# Shaping a minibinder against pyroglutamyl-peptidase I

The target is a fungal pyroglutamyl-peptidase I, an enzyme that removes pyroglutamate from the start of peptides.

Target sequence: MGSTDTSIPSGEDEVTVFVTGFGPFRVESPVNPSWEVAKALPPFLPPSKPSASSDTSLIAEHPTVRILVHPEPVHVAYKTVRELVPRLWGSSRIDYVIHIGMATSRKFYSVERRGHRDGYEMRDVDGELLNDTEEGKEEWDGLPRELLTDVNVDDVWQRWRAALLDTDVRISEDAGRYLCDYIYYSSLAHLYRNGKERKVVFLHIPVNSDDASVKTGIEVTLELIRAIVQCSRVKKALHE

The binding site consists mostly of loops, including target residues Ala103 to Arg106, Glu121 to Arg123 and Asp174 to Tyr178. The binder has 71 residues.

Starting binder: DEKVEFLDEDAFEKLLDELPAKFKENGIDEDLESLDKYARSFIKEQKENGKLKHRTVEDLVDMMIERYMIQ

Modelled complex:
Amino acid sequence: MGSTDTSIPSGEDEVTVFVTGFGPFRVESPVNPSWEVAKALPPFLPPSKPSASSDTSLIAEHPTVRILVHPEPVHVAYKTVRELVPRLWGSSRIDYVIHIGMATSRKFYSVERRGHRDGYEMRDVDGELLNDTEEGKEEWDGLPRELLTDVNVDDVWQRWRAALLDTDVRISEDAGRYLCDYIYYSSLAHLYRNGKERKVVFLHIPVNSDDASVKTGIEVTLELIRAIVQCSRVKKALHE
Amino acid sequence: DEKVEFLDEDAFEKLLDELPAKFKENGIDEDLESLDKYARSFIKEQKENGKLKHRTVEDLVDMMIERYMIQ
């Protein structure tokens, strides 16, 4: 089994996007589509496909994009997320993070503009409450009630929607008050507290986990990544 | 509209009486303590944002379920 592939020896002019998906919220429902999508992402962003509307004035050049996926589904627990987030942002060079999670009440895909500090009152899958420990209770004292991504989601949405003409993609202001919003705010808070640009977004996807739905989720995720990187490249060019 | 800016004690108890059944209809089984805390947190947020006015108990229950389903 000697894979010779040392992968990519160099990272020059390369953007790295790190992706997470969640494990099951319930024993009787063992499949979470966010993990099914995340685990199936390719290691590199494929080239754009040509389309009838893709004239050269709309195509932003982007570098090679490496996609790294957390090696296992994120356990739906406050302690797990609290321990994961610092390691995620403290490890090797990562330019962007996308957390993917499920929104059973939605039939559309959405990128979340903000995460919320307060309102986590439900037990996680291990039966634990966030506020039953001093660590959970004081975790974010003094931080803003809401934190926004520094990704320009309005511009990203325009590019994202243009790439996905038959798929309903939206900007959302409400990521819920359970583990999806918790991991999102945790990442935002980590970056905010350390004076770093908040290069993280949350992608909510519908509950459906059939093969066609997962295939759509993969496409939606890949085009979100492309839109983020394209938006970043235009912004960089304007400031040079 | 009386007490529109507050959810009085009777209305809140009615809300708590309805939540478990409504959650169960959506496949969710939560204990009463967790539901009480969730409801209080939700109502506090709606009150602070000026969104309680003219809401019925049924409206609030539906909104809570909808948000919960954004897991």
């Amino acid at each position: 089994m000697g894979s010779t592939d040392t992968s990519i020896p160099s990272g020059e002019d390369e953007v790295t996007v790190f992706v997470t998906g969640f494990g099951p919220f319930r024993v009787e429902s063992p499949v979470n589509p966010s993990w099914e999508v995340a685990k199936a992402l390719p290691p590199f962003l494929p080239p754009s496909k040509p389309s009838a509307s893709s004239d050269t004035s709309l195509i932003a050049e982007h570098p090679t994009v490496r996609i790294l996926v957390h090696p296992e589904p994120v356990h739906v627990a406050y302690k797990t997320v609290r321990e994961l987030v610092p390691r995620l942002w403290g490890s090797s060079r990562i330019d962007y993070v996308i957390h993917i999670g499920m929104a059973t009440s939605r039939k559309f895909y959405s990128v979340e503009r903000r995460g919320h500090r307060d309102g986590y009152e439900m037990r996680d899958v291990d039966g634990e409450l966030l506020n039953d420990t001093e660590e959970g209770k004081e975790e974010w004292d003094g931080l803003p009630r809401e934190l926004l991504t520094d990704v320009n989601v309005d511009d990203v949405w325009q590019r994202w929607r243009a790439a996905l003409l038959d798929t309903d993609v939206r900007i959302s202001e409400d990521a819920g008050r359970y583990l999806c919003d918790y991991i999102y705010y945790s990442s935002l808070a980590h970056l905010y507290r350390n004076g770093k640009e908040r290069k993280v977004v949350f992608l909510h996807i519908p509950v459906n986990s059939d093969d066609a739905s997962v295939k759509t989720g993969i496409e939606v995720t890949l085009e979100l990544i492309r839109a983020i990187v394209q938006c970043s490249r235009v912004k960089k060019a304007l400031h040079e | 509209d009386e007490k529109v800016e507050f959810l009085d004690e009777d209305a809140f108890e009615k809300l708590l009486d309805e939540l478990p059944a409504k959650f169960k209809e959506n496949g969710i089984d939560e204990d009463l303590e967790s539901l009480d805390k969730y409801a209080r947190s939700f109502i506090k947020e709606q009150k602070e944002n000026g969104k309680l006015k003219h809401r019925t108990v049924e409206d609030l229950v539906d909104m809570m379920i909808e948000r919960y389903m954004i897991q």

All structures and binding effects described here are computed, and however plausible, they have not been measured. Every change is made in the binder. Target residues mentioned are Phe25, Arg26 and those numbered above 100; all others are the binder's.

## 1. I28V + K37R + R67Y

Ile28 has no stable target contact, Lys37 rests against the target's Glu121, and Arg67 forms a salt bridge with Asp174 while lying against Gly176 and Arg177. What does replacing all three do?

Predicted affinity falls. Val28 grazes Arg26, Arg37 gains a salt bridge to Glu121, and Tyr67 hydrogen-bonds to Asp174 and Arg177. Losing the charge pair at 67 may be the cost, though no change is isolated.

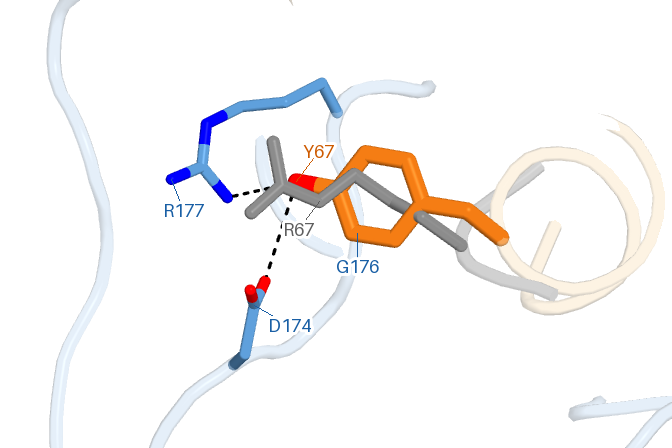
R67Y beside target Asp174, Gly176 and Arg177, with the old side chain gray, the new one orange and target residues blue. The close-ups each come from a single predicted structure, whose polar contacts are dashed; a bond that most other predictions lack is treated as absent in the text.

## 2. F6D + K37R + I70Y

Phe6 makes no lasting contact, Lys37 touches Glu121, and Ile70, in the third helix, sits against the target's Arg106, Ala175, Gly176 and His204. How does this combination fare?

Predicted affinity rises, making this the best design so far. Asp6 finds no partner. Arg37 pairs with Glu121, hydrogen-bonds to its backbone and reaches Leu129. Tyr70 extends the packing to Asp174, and its backbone bonds to His204. Either arginine's reach or tyrosine's broad ring could explain the gain.

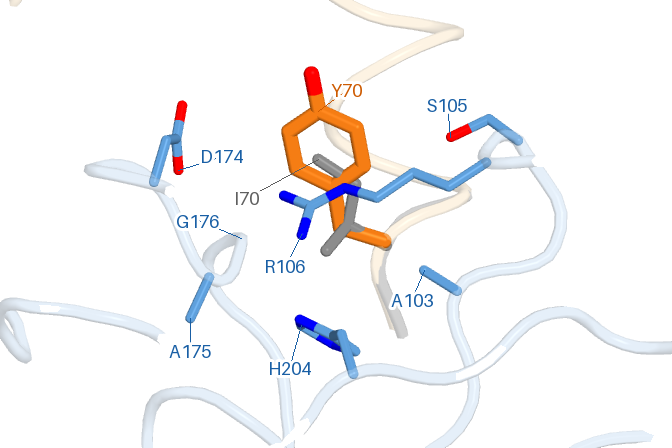
I70Y among target Arg106, Asp174, Ala175, Gly176 and His204.

## 3. P20A + R67Y + Y70N

Pro20 has no regular partner, Arg67 pairs with Asp174, and Tyr70 covers Arg106 and Asp174 to Gly176. What if the tyrosine sits at 67, with asparagine at 70 and alanine at 20?

Predicted affinity falls sharply. Tyr67 again trades the salt bridge for hydrogen bonds, while Asn70 turns to Ala103 and Ser105, and the binder's Met69 loses Ser105. Ala20 makes no steady contact, so the other two changes are likelier causes.

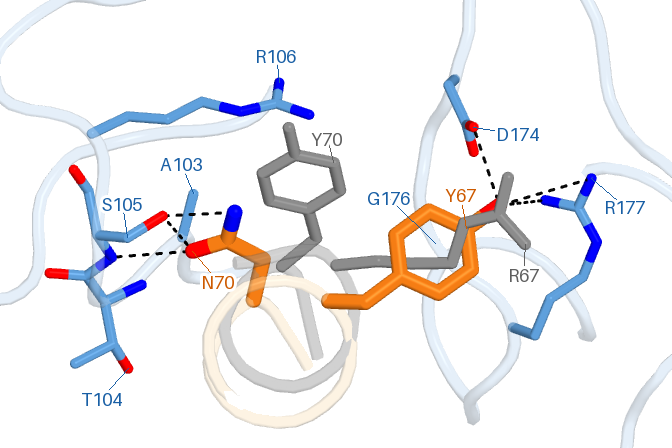
Y70N and R67Y near target Ala103, Ser105, Asp174 and Arg177.

## 4. D29G + Y38H + Y68K

Asp29 brushes the target's Arg26, Tyr38 and Tyr68 both lean on Met122, and Tyr68 also hydrogen-bonds to Arg26. What follows from glycine, histidine and lysine here?

There is a large fall in predicted affinity, and the binder cannot be placed reliably. Methionine favors nonpolar neighbors, so replacing both tyrosines with more polar residues may be responsible.

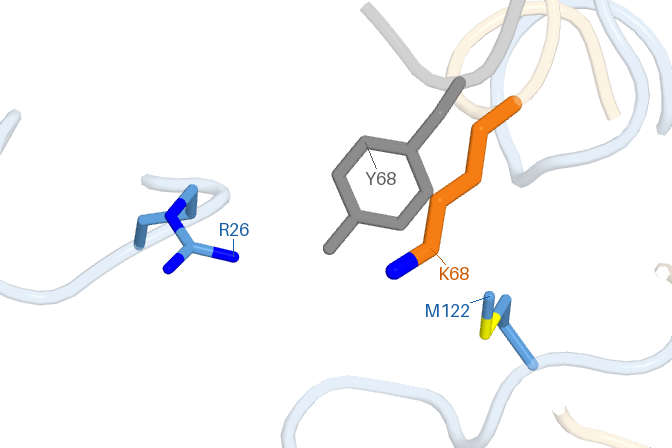
Y68K, laid onto the earlier design's pose, with target Arg26 and Met122.

## 5. R67Y

Arg67 pairs with the negative Asp174 but also lies near the target's positive Arg177. How does neutral tyrosine do on its own?

Predicted affinity falls steeply. Tyr67 hydrogen-bonds to both residues, but the binder's Met69, Tyr70 and Gln71 each lose contacts. The salt bridge seems to outweigh any repulsion, perhaps by positioning the end of the helix.

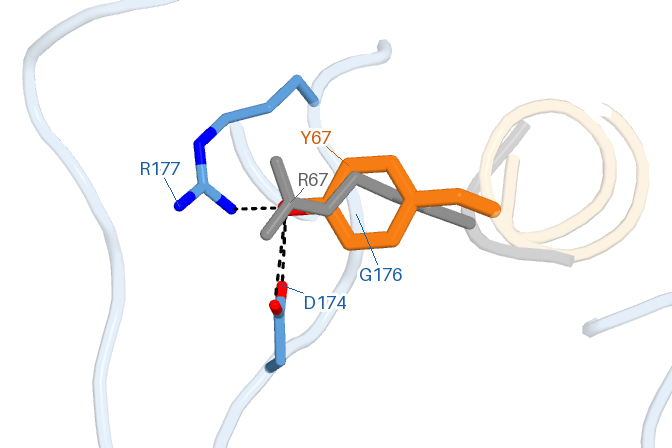
R67Y with target Asp174, Gly176 and Arg177.

## 6. Q71F

The binder's last residue, Gln71, touches Phe25, hydrogen-bonds to Thr104 and makes backbone bonds with Leu179 and Cys180. Does phenylalanine suit this spot?

It does: predicted affinity rises, and this becomes the best design so far. Phe71 keeps the backbone bonds and nestles against Phe25, Thr104 and Tyr178. With two aromatic neighbors, a ring probably offers more than the amide's hydrogen bond did.

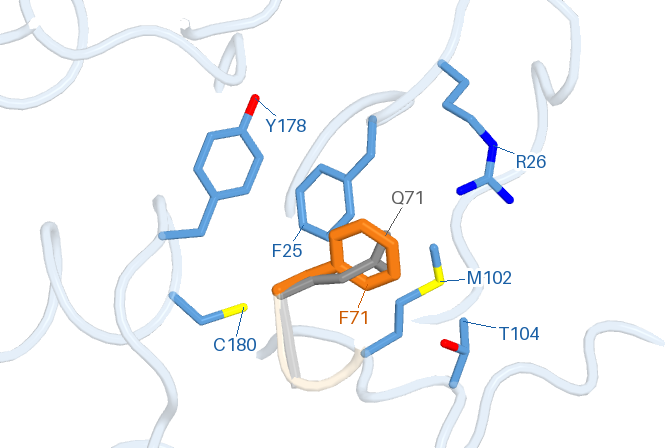
Q71F among target Phe25, Thr104, Tyr178 and Cys180.

## 7. R37L + R67H + Y68F

Arg37 and Arg67 form salt bridges with the target's Glu121 and Asp174, and Tyr68 rests on Met122. What do leucine, histidine and phenylalanine bring?

They bring a steep fall in predicted affinity, with no dependable binding arrangement. Removing two charge pairs is a likelier reason than removing tyrosine's hydroxyl, although the effects cannot be separated.

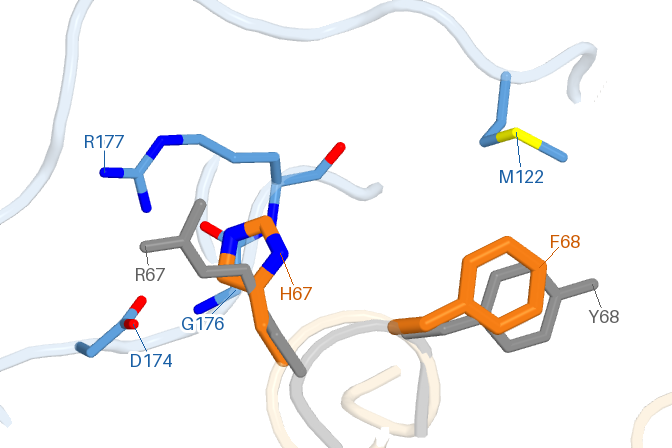
R67H and Y68F with target Met122, Asp174, Gly176 and Arg177.

## 8. E45P

Glu45, in the second helix, forms a salt bridge with the target's Arg177. What happens with proline in its place?

Predicted affinity falls a long way, and the binder's position becomes uncertain. Proline cannot pair with arginine, and it may also distort the helix.

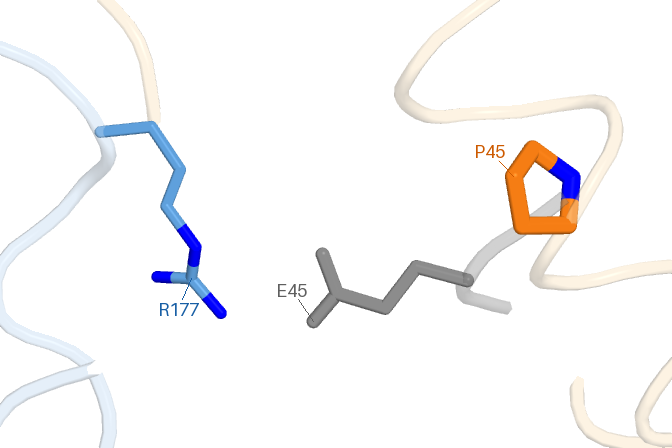
E45P beside target Arg177.

## 9. M69V

Met69 lies against the target's Thr104 and Ser105, and its backbone hydrogen-bonds to Thr104. How does another nonpolar residue, valine, compare?

Predicted affinity falls markedly. The binder shifts, Val69 only skims the target, and Tyr70 loses Arg106, Asp174 and Ala175. A short side chain that branches near the backbone probably fits poorly where flexible methionine lay.

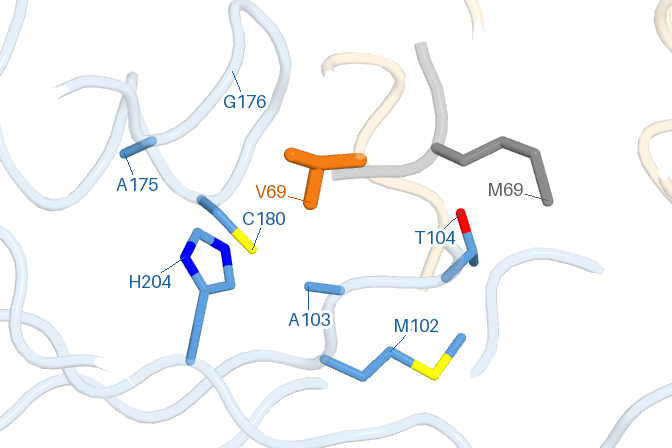
M69V near target Ala103, Thr104, Ala175, Gly176 and His204.

## 10. E45N

Glu45 supplies a negative charge opposite the target's Arg177. Can polar asparagine do the same job?

Apparently not, as predicted affinity falls heavily and no trustworthy pose emerges. Both asparagine and proline lack glutamate's charge and reach, which suggests that the salt bridge matters.

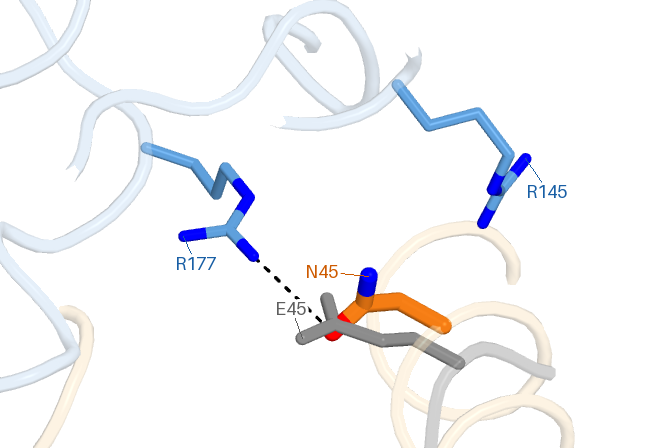
E45N with target Arg145 and Arg177.

## 11. Y70P

Tyr70 now spans the target's Ala103, Arg106 and Asp174 to Gly176, with a backbone bond to His204. What is the effect of proline's compact ring?

The fall in predicted affinity is large. Pro70 touches only Ala175, Gly176 and His204, and the backbone bond disappears. Proline likely covers too little surface, and it has no backbone NH to donate.

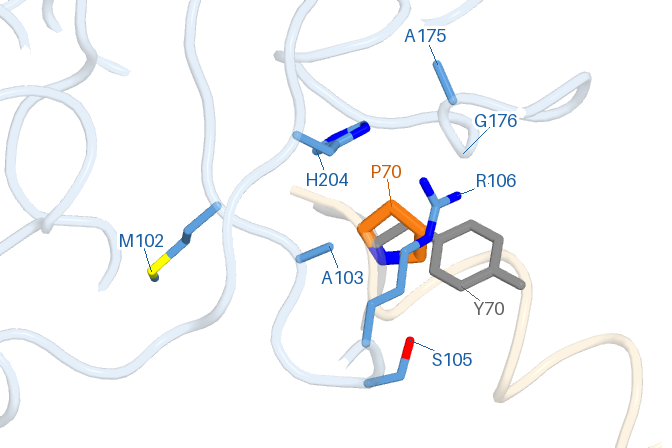
Y70P among target Ala103, Arg106, Ala175, Gly176 and His204.

## 12. L35I + Y38Q + Y70R

Leu35 has no consistent target contact, Tyr38 rests on Met122, and Tyr70 lies against Arg106 and the loop around Ala175. Where do these three changes lead?

Predicted affinity falls sharply, and the binder moves. Ile35 still has no partner, and Gln38 touches Glu121 instead of Met122. Arg70 gains hydrogen bonds but puts positive charge near Arg106. That repulsion and the lost rings may both contribute.

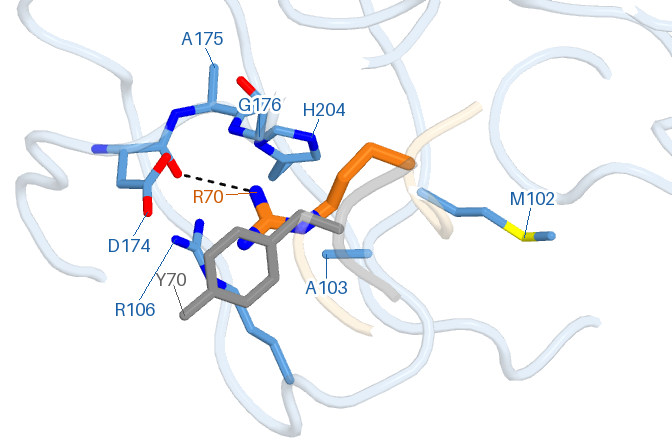
Y70R near target Arg106, Asp174, Ala175 and His204.

## 13. R67M

Arg67 both packs along the target's Gly176 and Arg177 and pairs with Asp174. Is long, uncharged methionine enough?

Predicted affinity falls greatly, with no reliable placement of the binder. As with tyrosine, a side chain able to pack seems unable to replace the salt bridge.

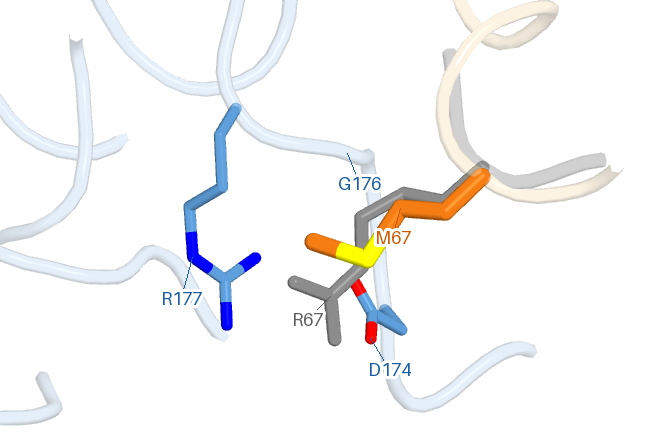
R67M with target Asp174, Gly176 and Arg177.

## 14. E30I + Y38W + Y70I

Glu30 and Tyr38 both touch the target's Met122, while Tyr70 stretches from Ala103 to Asp174. How do three more hydrophobic residues perform?

Predicted affinity falls substantially. Ile30 loses steady contact, Trp38 touches Glu121 and Met122, and Ile70 gives up Asp174 and the hydrogen bond to His204. These modest differences do not clearly explain so large an effect.

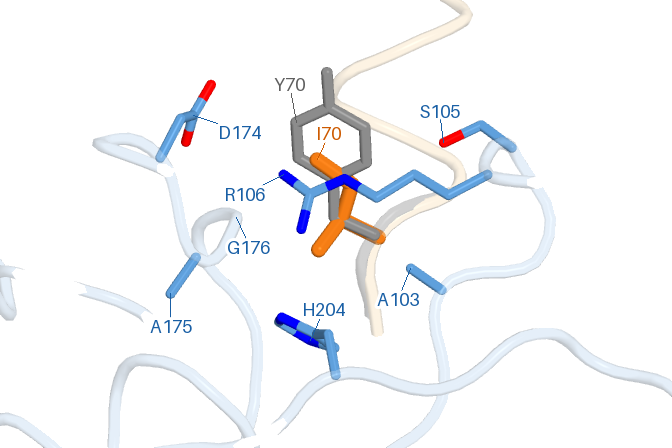
Y70I among target Ala103, Arg106, Asp174 and His204.

## 15. H54D + Y70N + F71Q

His54 has no steady partner, Tyr70 covers the loop around Ala175, and Phe71 meets Phe25, Thr104 and Tyr178. What comes of aspartate at 54 and two amides at the tip?

Predicted affinity falls. Asp54 finds no partner, Asn70 hydrogen-bonds to Arg106, Asp174 and His204, and Gln71 retains only Phe25. The polar contacts probably do not repay the lost aromatic packing.

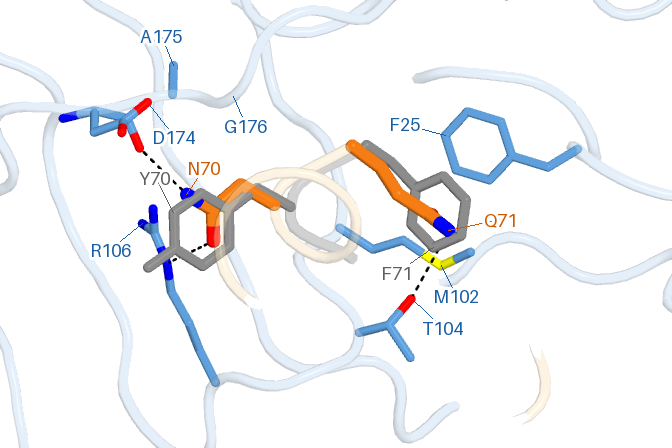
Y70N and F71Q near target Phe25, Thr104, Arg106 and Asp174.

## 16. S34A + Y38F + R67K

Ser34 and Tyr38 touch the target's Met122, and Arg67 pairs with Asp174. What do three conservative changes do?

Predicted affinity falls steeply, and the pose is left in doubt. Lysine keeps the charge but lacks arginine's flat, hydrogen-bonding tip. That may matter, though so may the two missing hydroxyls.

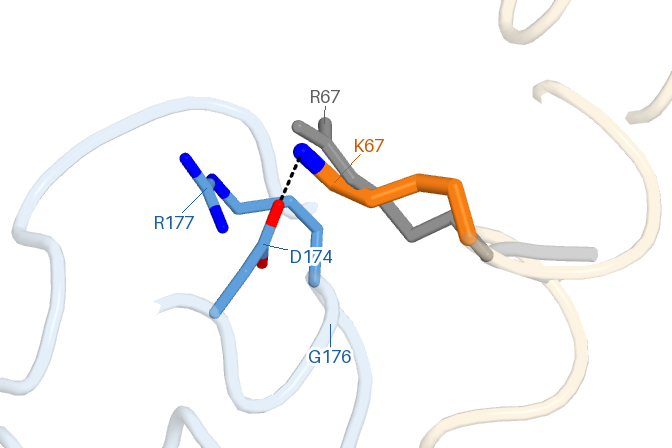
R67K with target Asp174, Gly176 and Arg177.

## What this target wants

The best design overall is variant 6, which carries F6D + K37R + I70Y + Q71F. Its predicted affinity is far above the starting binder's, and its interface is modelled with confidence.

Final binder: DEKVEDLDEDAFEKLLDELPAKFKENGIDEDLESLDRYARSFIKEQKENGKLKHRTVEDLVDMMIERYMYF

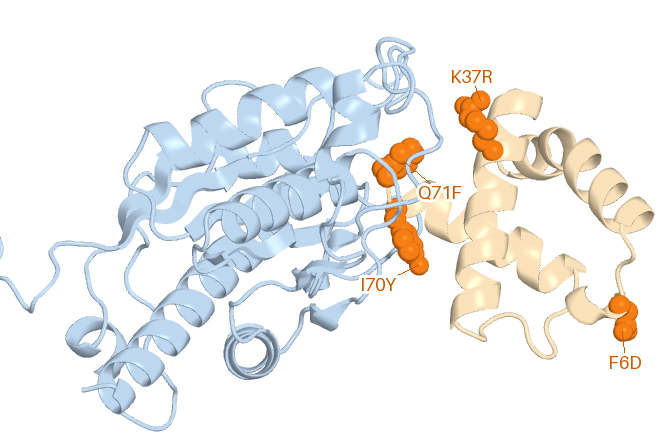
The whole final complex, with the target pale blue, the binder pale orange and side chains that differ from the start as orange spheres.

The predictions favor a closely fitted binder tip: flexible Met69 against the target's Thr104 and Ser105, broad Tyr70 across Arg106 and Asp174 to Gly176, and aromatic Phe71 by Phe25 and Tyr178, with its backbone bonded to Leu179 and Cys180.

They also favor matched charges, most clearly the binder's Arg67 opposite Asp174 and Glu45 opposite Arg177. Arg37 suits Glu121, and Tyr38 and Tyr68 cover Met122, though none of these three is tested alone. Glu48 pairs with Arg145 but is never varied.

The changes to avoid, according to the predictions, are removing the charge at 45 or 67, placing valine at 69 or proline at 70, and trading the terminal rings for amides. Here, extra hydrogen bonds do not appear to compensate for a lost salt bridge or lost aromatic packing.